Target, a DUF3168 domain-containing protein: MLLSEVREYLKTKIECPQWYIGKIDATKEQCIGIYSIRGPRNHIALGGLENTSYSTKAISILVHWGKNANIAEQKAQEVFNVLFGQDAVIGGKRVIDFKMITTEPIGVGTDKNNIYEYVIEVNIIHER

Starting nanobody (VHH): EVQLVESGGGLVQAGGSLRLSCVASGITYPLKYMAWYRQPPGNERDWVATILGDRTDYADSVKGRFTVSRDNAKNTLYLQMNSLEPEDTATYYCWDFFEDIWGQGTLVTVSS

Predicted structure:
Amino acid sequence: MLLSEVREYLKTKIECPQWYIGKIDATKEQCIGIYSIRGPRNHIALGGLENTSYSTKAISILVHWGKNANIAEQKAQEVFNVLFGQDAVIGGKRVIDFKMITTEPIGVGTDKNNIYEYVIEVNIIHER
Amino acid sequence: EVQLVESGGGLVQAGGSLRLSCVASGITYPLKYMAWYRQPPGNERDWVATILGDRTDYADSVKGRFTVSRDNAKNTLYLQMNSLEPEDTATYYCWDFFEDIWGQGTLVTVSS
């Protein structure tokens, strides 16, 4: 599953002026970045004879959303809610589960431009 | 320019403790989203721990023995390692999400 496929799915659910893969332009007041989690984080040793019908895509979503704390929090919660507990097809593959590693959006304060930022970590479990 | 420098590695007997430090230079903002990784000799780099805002997560193999923390006033990420075992022998790296940079690593050797 590609990050660009995840981006295209999220675009159908979330209004956002700018989307990025693997980076953001922090000079934008409102944008969302989608990142692969670096390295083998969750040690997917599912046993010797594993079911090969499913795969996991581990991602981080950075919500970079203006100078109003309440608006930024609401936007981050909106992004969380389009994943948690939802059915989806991404890149033509059925999503089995959005396993939310962060159980809520995690506020990380503001960047150097006083823009509020939230992070969501999720494992997308999907058919191959 | 942002750089990460790990220190505090060394030789320690099994059951011992070490505290690793990762000093971030050139950062003008608090450390928000960082992780520790380790690379055992001849093996791939493995995830150890993540700090994200006030949240911390650990690999199953280190839960209850290792603690990640930070001091934003000193731009330093810490890894407290207790009850060390020979399998903890590795080069330990810190990683910053926002800059997507790694430190040079610090070697930890745990003797039996």
């Amino acid at each position: 599953m590609l990050l660009s496929e995840v981006r295209e799915y999220l675009k159908t659910k979330i209004e956002c002026p700018q989307w990025y893969i693997g980076k953001i332009d922090a000079t934008k007041e409102q944008c969302i970045g989608i990142y692969s989690i670096r390295g083998p984080r969750n040690h997917i040793a599912l046993g010797g004879l594993e079911n090969t019908s499913y795969s996991t895509k581990a991602i981080s979503i950075l919500v970079h959303w203006g100078k109003n704390a309440n608006i930024a929090e609401q936007k981050a919660q909106e992004v969380f809610n389009v994943l948690f507990g939802q059915d989806a097809v991404i890149g033509g593959k059925r999503v089995i589960d959005f396993k939310m590693i962060t159980t809520e959006p995690i506020g990380v304060g503001t960047d150097k431009n006083n823009i509020y930022e939230y992070v969501i970590e999720v494992n997308i479990i999907h058919e191959r | 320019e942002v750089q990460l420098v790990e220190s505090g590695g060394g030789l320690v007997q099994a059951g011992g403790s070490l505290r690793l430090s990762c000093v971030a230079s050139g950062i003008t903002y608090p450390l928000k989203y960082m992780a520790w990784y380790r690379q055992p000799p001849g093996n791939e780099r493995d995830w150890v721990a993540t700090i994200l805002g006030d949240r911390t997560d650990y690999a199953d193999s280190v839960k209850g023995r290792f603690t990640v923390s930070r001091d934003n006033a000193k731009n330093t990420l810490y890894l407290q390692m207790n009850s060390l075992e020979p399998e903890d022998t590795a080069t330990y790296y810190c990683w910053d999400f926002f800059e997507d940079i790694w430190g040079q690593g610090t070697l930890v050797t745990v003797s039996s």

The site was a face of target strands carrying Y35, S60, L62, I106, V108, V119 and E121, bordered by loops bearing R38, R41 and K112. Nanobody Y33 and L52 sat over target V119 and E121, while nanobody F97 and F98 covered target Y35, S60 and L62. Numbering runs sequentially along each chain rather than following an antibody scheme, and all changes were in the nanobody. Structures and binding outcomes alike came from a prediction model, not from lab measurements.

## Trial 1

T50S + G53D + D100S ranked far below the starting design. In CDR2, T50 had only grazed target R41 and E121, and G53 target I106 to V108. CDR3's D100 had no steady partner. The model could not place the variant reliably, and those light contacts did not explain the loss.

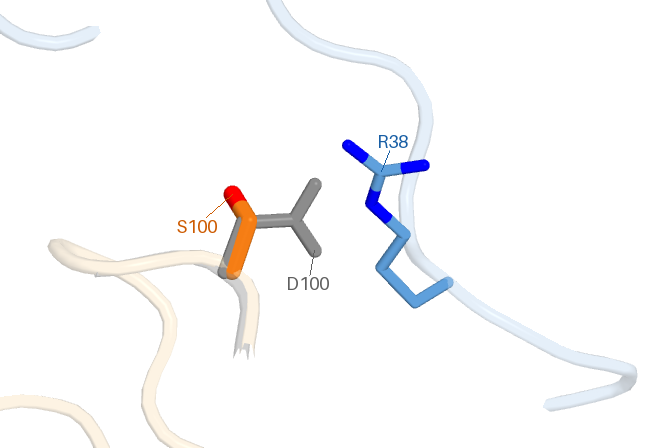
D100S near target R38, overlaid on the earlier pose, with the old side chain gray, the new one orange and the target blue. These views use one predicted model apiece and draw its polar contacts as dashes; the description keeps to bonds found in a majority of the models.

## Trial 2

Y33R + L52I + R55K was predicted to stabilize the complex and became the current lead. In CDR1, Y33's hydrogen bonds to target S60 and E121 gave way to a salt bridge from R33 to E121. In CDR2, I52 kept leucine's packing against target I106, V119 and E121, while K55 lost arginine's hydrogen bond to the target I101 backbone. The pose shifted, adding contacts from nanobody F98 to target Y35 and V119. The charge pair plausibly helped, but no change was isolated.

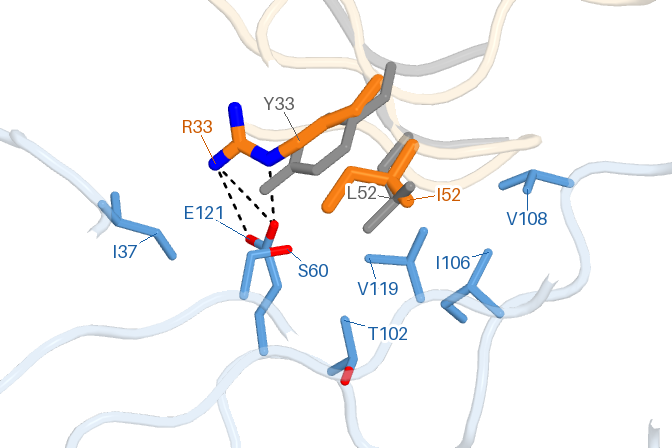
L52I and Y33R with target S60, I106, V119 and E121.

## Trial 3

P30N made binding much less likely, by the model. This CDR1 proline had only brushed target V108 and T110, yet no dependable pose emerged without it. Its rigid ring may have held the loop in shape.

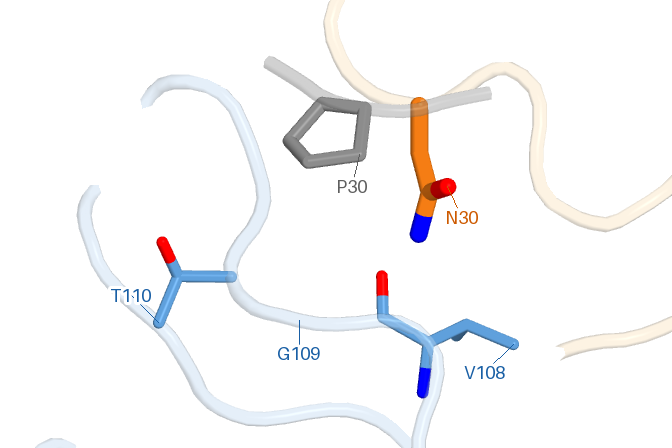
P30N overlaid on the earlier pose, beside target V108 to T110.

## Trial 4

Y29E + R33A + F97M ranked lower than the current lead. In CDR1, E29 kept tyrosine's contacts with target D111 and K112 and added a hydrogen bond to the K112 backbone, though it put like charges close together at D111. A33 lost the salt bridge to target E121, and M97 barely reached target Y35 and S60, where phenylalanine had packed. Those losses probably outweighed the gains.

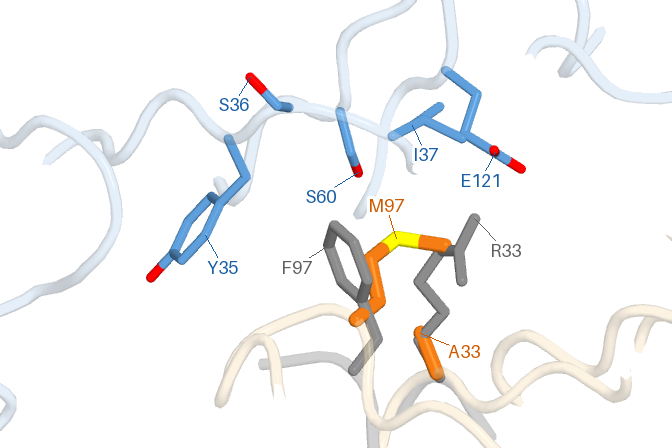
F97M and R33A with target Y35, S60 and E121.

## Trial 5

With I52G + F97R + F98D, the modelled interaction got much weaker. G52 gave up packing against target I106, V119 and E121, neither new CDR3 residue found a steady partner, and the nanobody sat differently. Removing three hydrophobic side chains likely left too little to cover the strands.

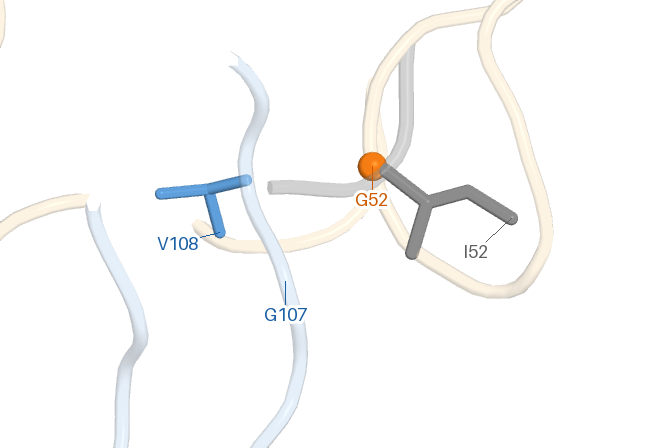
I52G near target G107 and V108, with the old binder overlaid on the new pose.

## Trial 6

F97R alone was expected to reduce affinity sharply. Phenylalanine had lain against target Y35, I37 and S60, whereas the arginine variant had no convincing placement. A long, charged side chain apparently suited that patch poorly.

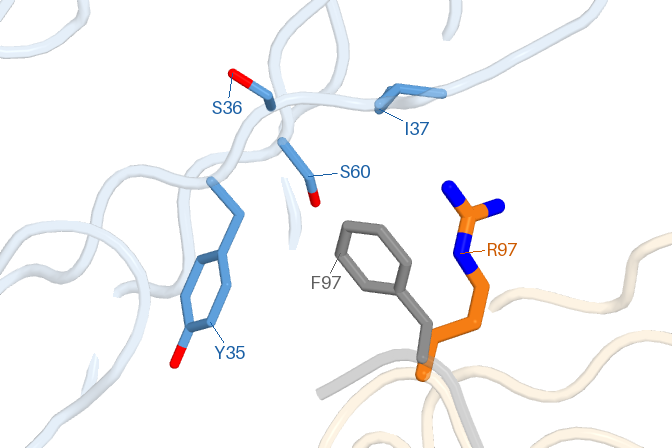
F97R overlaid on the earlier pose, by target Y35, I37 and S60.

## Trial 7

R33L was predicted to destabilize the complex severely, and its pose was uncertain. Leucine could offer target E121 neither a salt bridge nor a hydrogen bond, so it may have covered the carboxylate without compensating for displaced water.

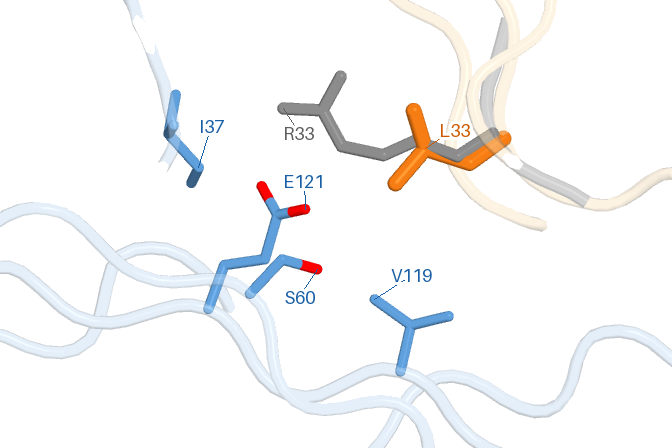
R33L overlaid on the earlier pose, near target V119 and E121.

## Trial 8

R33S + K55R + F97R ranked far lower. Short S33 hardly reached target E121, and R97 took over the salt bridge instead of packing against target Y35, I37 and S60. R55 rested on target I106, while nanobody Y29 lost target D111 and K112. A salt bridge to E121 was evidently not sufficient.

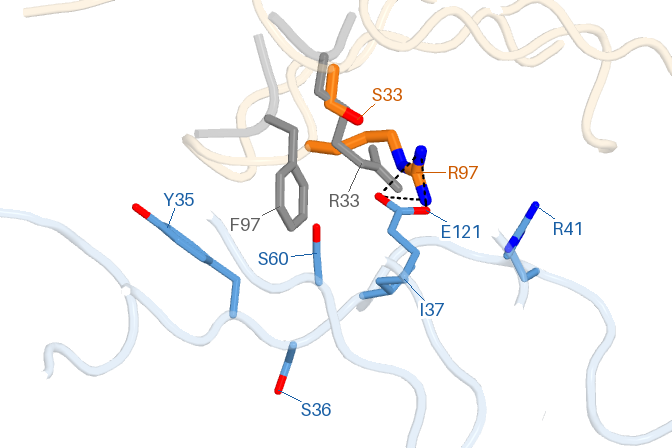
F97R and R33S with target Y35, S60 and E121.

## Trial 9

Y29E + R33N + F98L was much less likely to bind, by the model. It removed the ring against target D111 and K112, the salt bridge to E121, and the ring against Y35, L62 and V119. Without a trustworthy pose, their effects could not be separated.

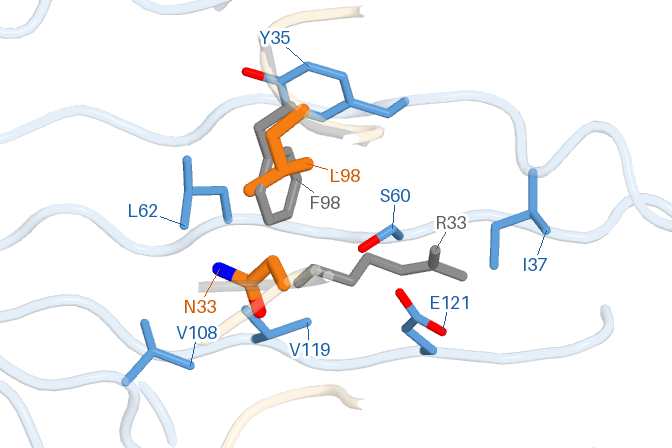
F98L and R33N overlaid on the earlier pose, by target L62, V119 and E121.

## Trial 10

Y29D was expected to enhance affinity and was carried forward as the current lead. Aspartate kept contact with target D111 and K112 and hydrogen-bonded to the K112 backbone, while nanobody P30 settled against target T110. The new bond and closer fit seemed to outweigh repulsion from D111.

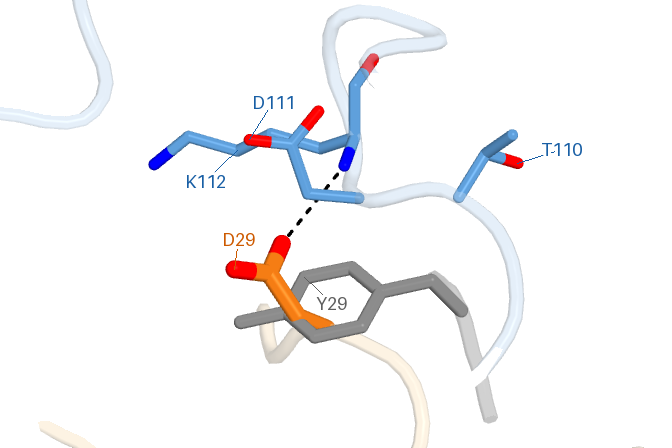
Y29D with target T110, D111 and K112.

## Trial 11

The modelled interaction became far weaker with D29E + G53L + F98L, and no reliable pose was found. Glutamate at 29 had reached the target K112 backbone in trial 4, so crowding by L53 near target I106 to V108, or losing F98's ring, seemed likelier causes.

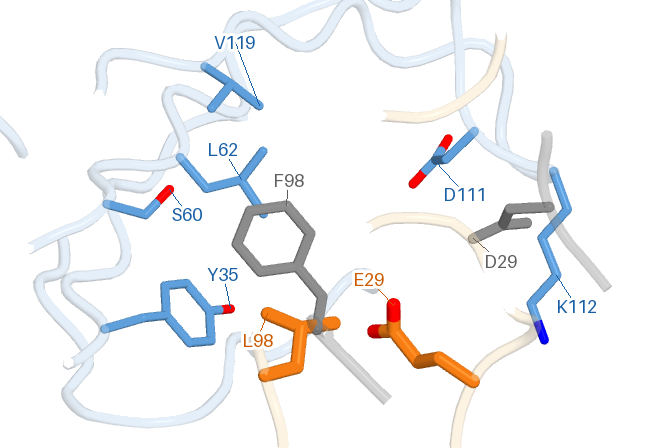
F98L and D29E with target Y35, L62, D111 and K112.

## Trial 12

P30N + G53Y + F97K ranked far below the current lead and could not be placed with confidence. P30N had been costly alone, K97 echoed the earlier arginine beside target Y35 and S60, and Y53 added bulk near target V108. Any of them might have been responsible.

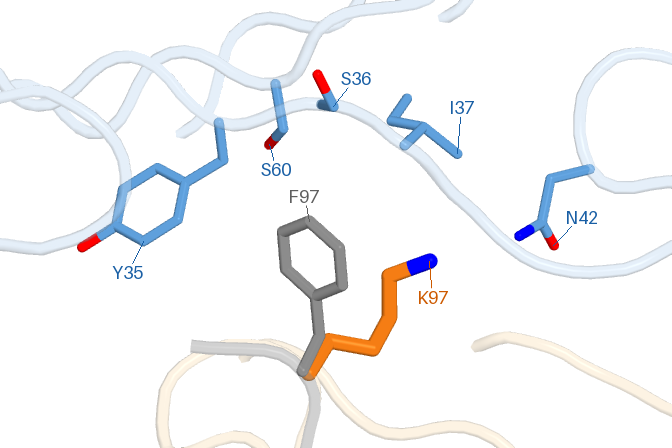
F97K overlaid on the earlier pose, near target Y35, I37 and S60.

## Trial 13

F97Y was predicted to destabilize the complex greatly. Tyrosine still packed against target Y35, I37 and S60, and even added hydrogen bonds to the S36 and I37 backbone. The contacts did not explain the drop, a reminder that extra hydrogen bonds need not improve a design.

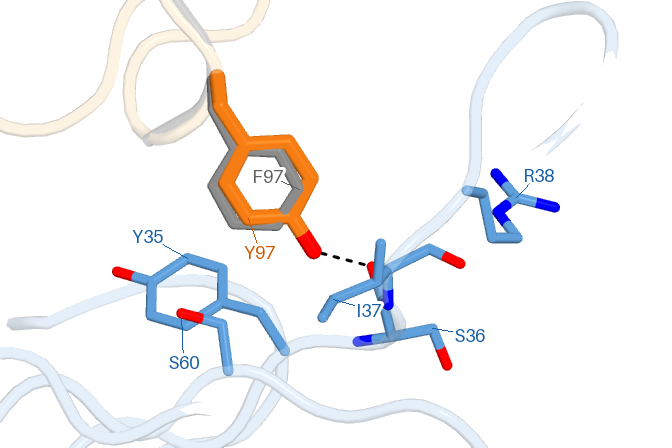
F97Y with target Y35, S36, I37 and S60.

## Trial 14

K32H + R33E + F98D was expected to reduce affinity greatly, and the model settled on no pose. CDR1's K32 had packed against target V108 and paired with E117, and R33 had paired with E121. Losing both positive charges, facing E121 with another acid and charging the ring's position by target L62 probably all worked against the site.

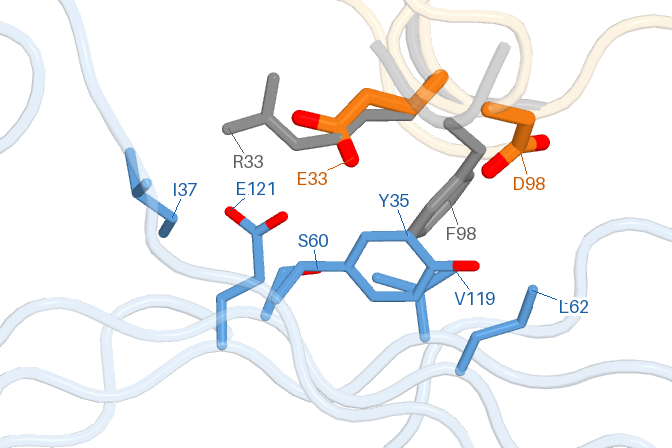
R33E and F98D overlaid on the earlier pose, by target L62, V119 and E121.

## Trial 15

R33K + G53L + F98L ranked much lower, again without a credible pose. Lysine preserved the charge that had paired with target E121. The other two changes were shared with trial 11, which cast suspicion on them without clearing lysine.

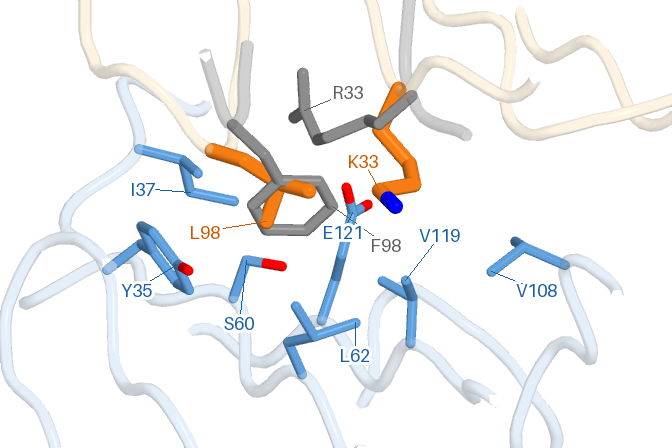
F98L and R33K with target Y35, L62, V119 and E121.

## Trial 16

R33N + F97Q + D100S strengthened the modelled interaction and became the current lead. N33 replaced the salt bridge with hydrogen bonds to target S60 and E121. Q97 stayed against target S60 and bonded to the S36 backbone, while S100 only skimmed target G22. Framework residues Y37 and W102 gained contacts with target R38.

Neutral amides appeared to suit this polar patch. However, R33N and D100S had each appeared in much lower-ranked variants, and F97Q was never tried alone, so the credit belonged to the combination.

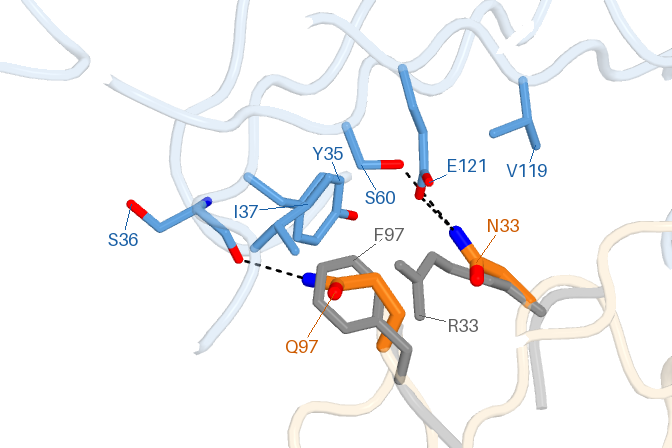
F97Q and R33N with target S36, S60 and E121.

## Trial 17

K55R left the ranking essentially unchanged, and lysine stayed. Both residues lay against target I106. Arginine also contacted target T102 and hydrogen-bonded to the I101 backbone, but these extras brought no clear predicted benefit.

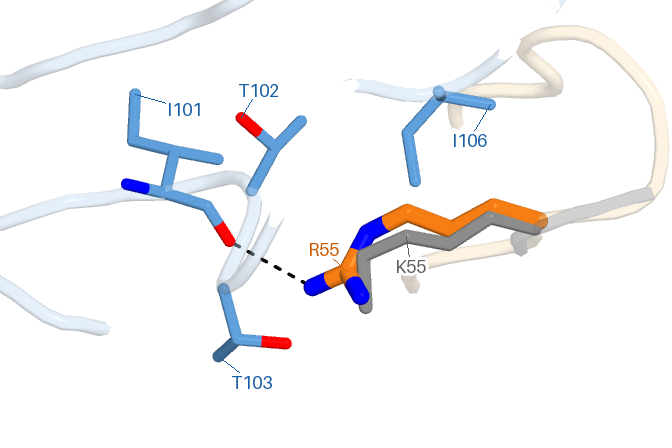
K55R with target I101, T102 and I106.

## Trial 18

By the model, D29K + P30Q + G53V was far less likely to bind, and its placement was uncertain. Although lysine might have complemented target D111, it could not accept the K112 backbone hydrogen bond. The variant also lost the proline and added bulk at 53, so the cause remained open.

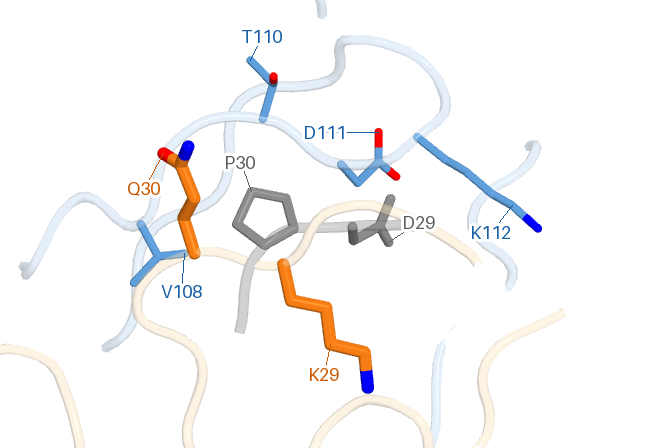
D29K and P30Q with target V108, T110, D111 and K112.

## Trial 19

D29Y + P30E + A59V ranked lower. Y29 made no steady contact, giving up aspartate's hold on target D111 and K112. E30 grazed target T110 as proline had, and CDR2's V59 lost alanine's faint contact with target N42. The loss at 29 agreed with trial 10, though the other changes may have contributed.

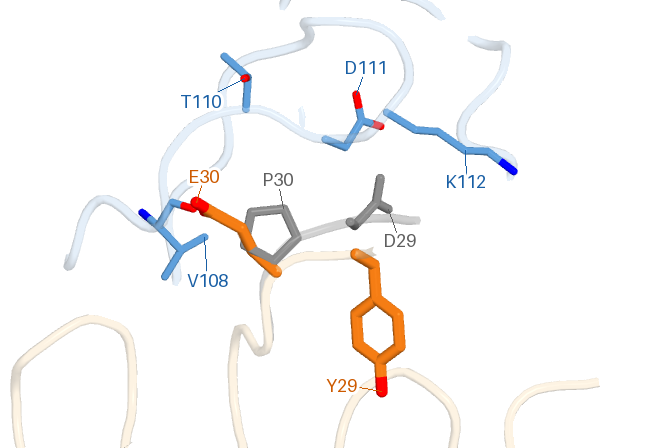
D29Y and P30E with target T110, D111 and K112.

## The resulting design

The best design came from trial 16 and differed from the start by Y29D + Y33N + L52I + R55K + F97Q + D100S. It ranked far higher than the start, with a confidently predicted interface.

Final nanobody: EVQLVESGGGLVQAGGSLRLSCVASGITDPLKNMAWYRQPPGNERDWVATIIGDKTDYADSVKGRFTVSRDNAKNTLYLQMNSLEPEDTATYYCWDQFESIWGQGTLVTVSS

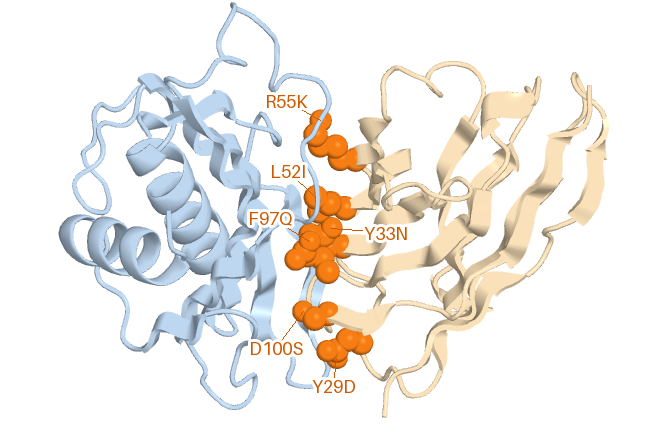
The final complex, with the target pale blue, the binder pale orange and the changed side chains as orange spheres.

## What this target wants

The predictions favored a polar partner for target E121 at nanobody position 33: arginine, or asparagine when accompanied by Q97 and S100. Position 97, by target S36 and S60, suited phenylalanine or, in that combination, glutamine. Aspartate at 29 was preferred over tyrosine against the target K112 loop.

Hydrophobic cover came from nanobody I52 over target I106 and V119, and nanobody F98 over target Y35, L62 and V119. Nanobody K32 paired with target E117, and framework Y37, W47 and W102 lay against target R38 and R41. Position 55 accepted lysine or arginine.

The clearest changes to avoid were P30N, R33L, F97R and F97Y, each heavily penalized alone. Every variant replacing G53 or F98 also ranked far lower, but always with other changes, so keeping those two was a sensible precaution rather than a demonstrated requirement.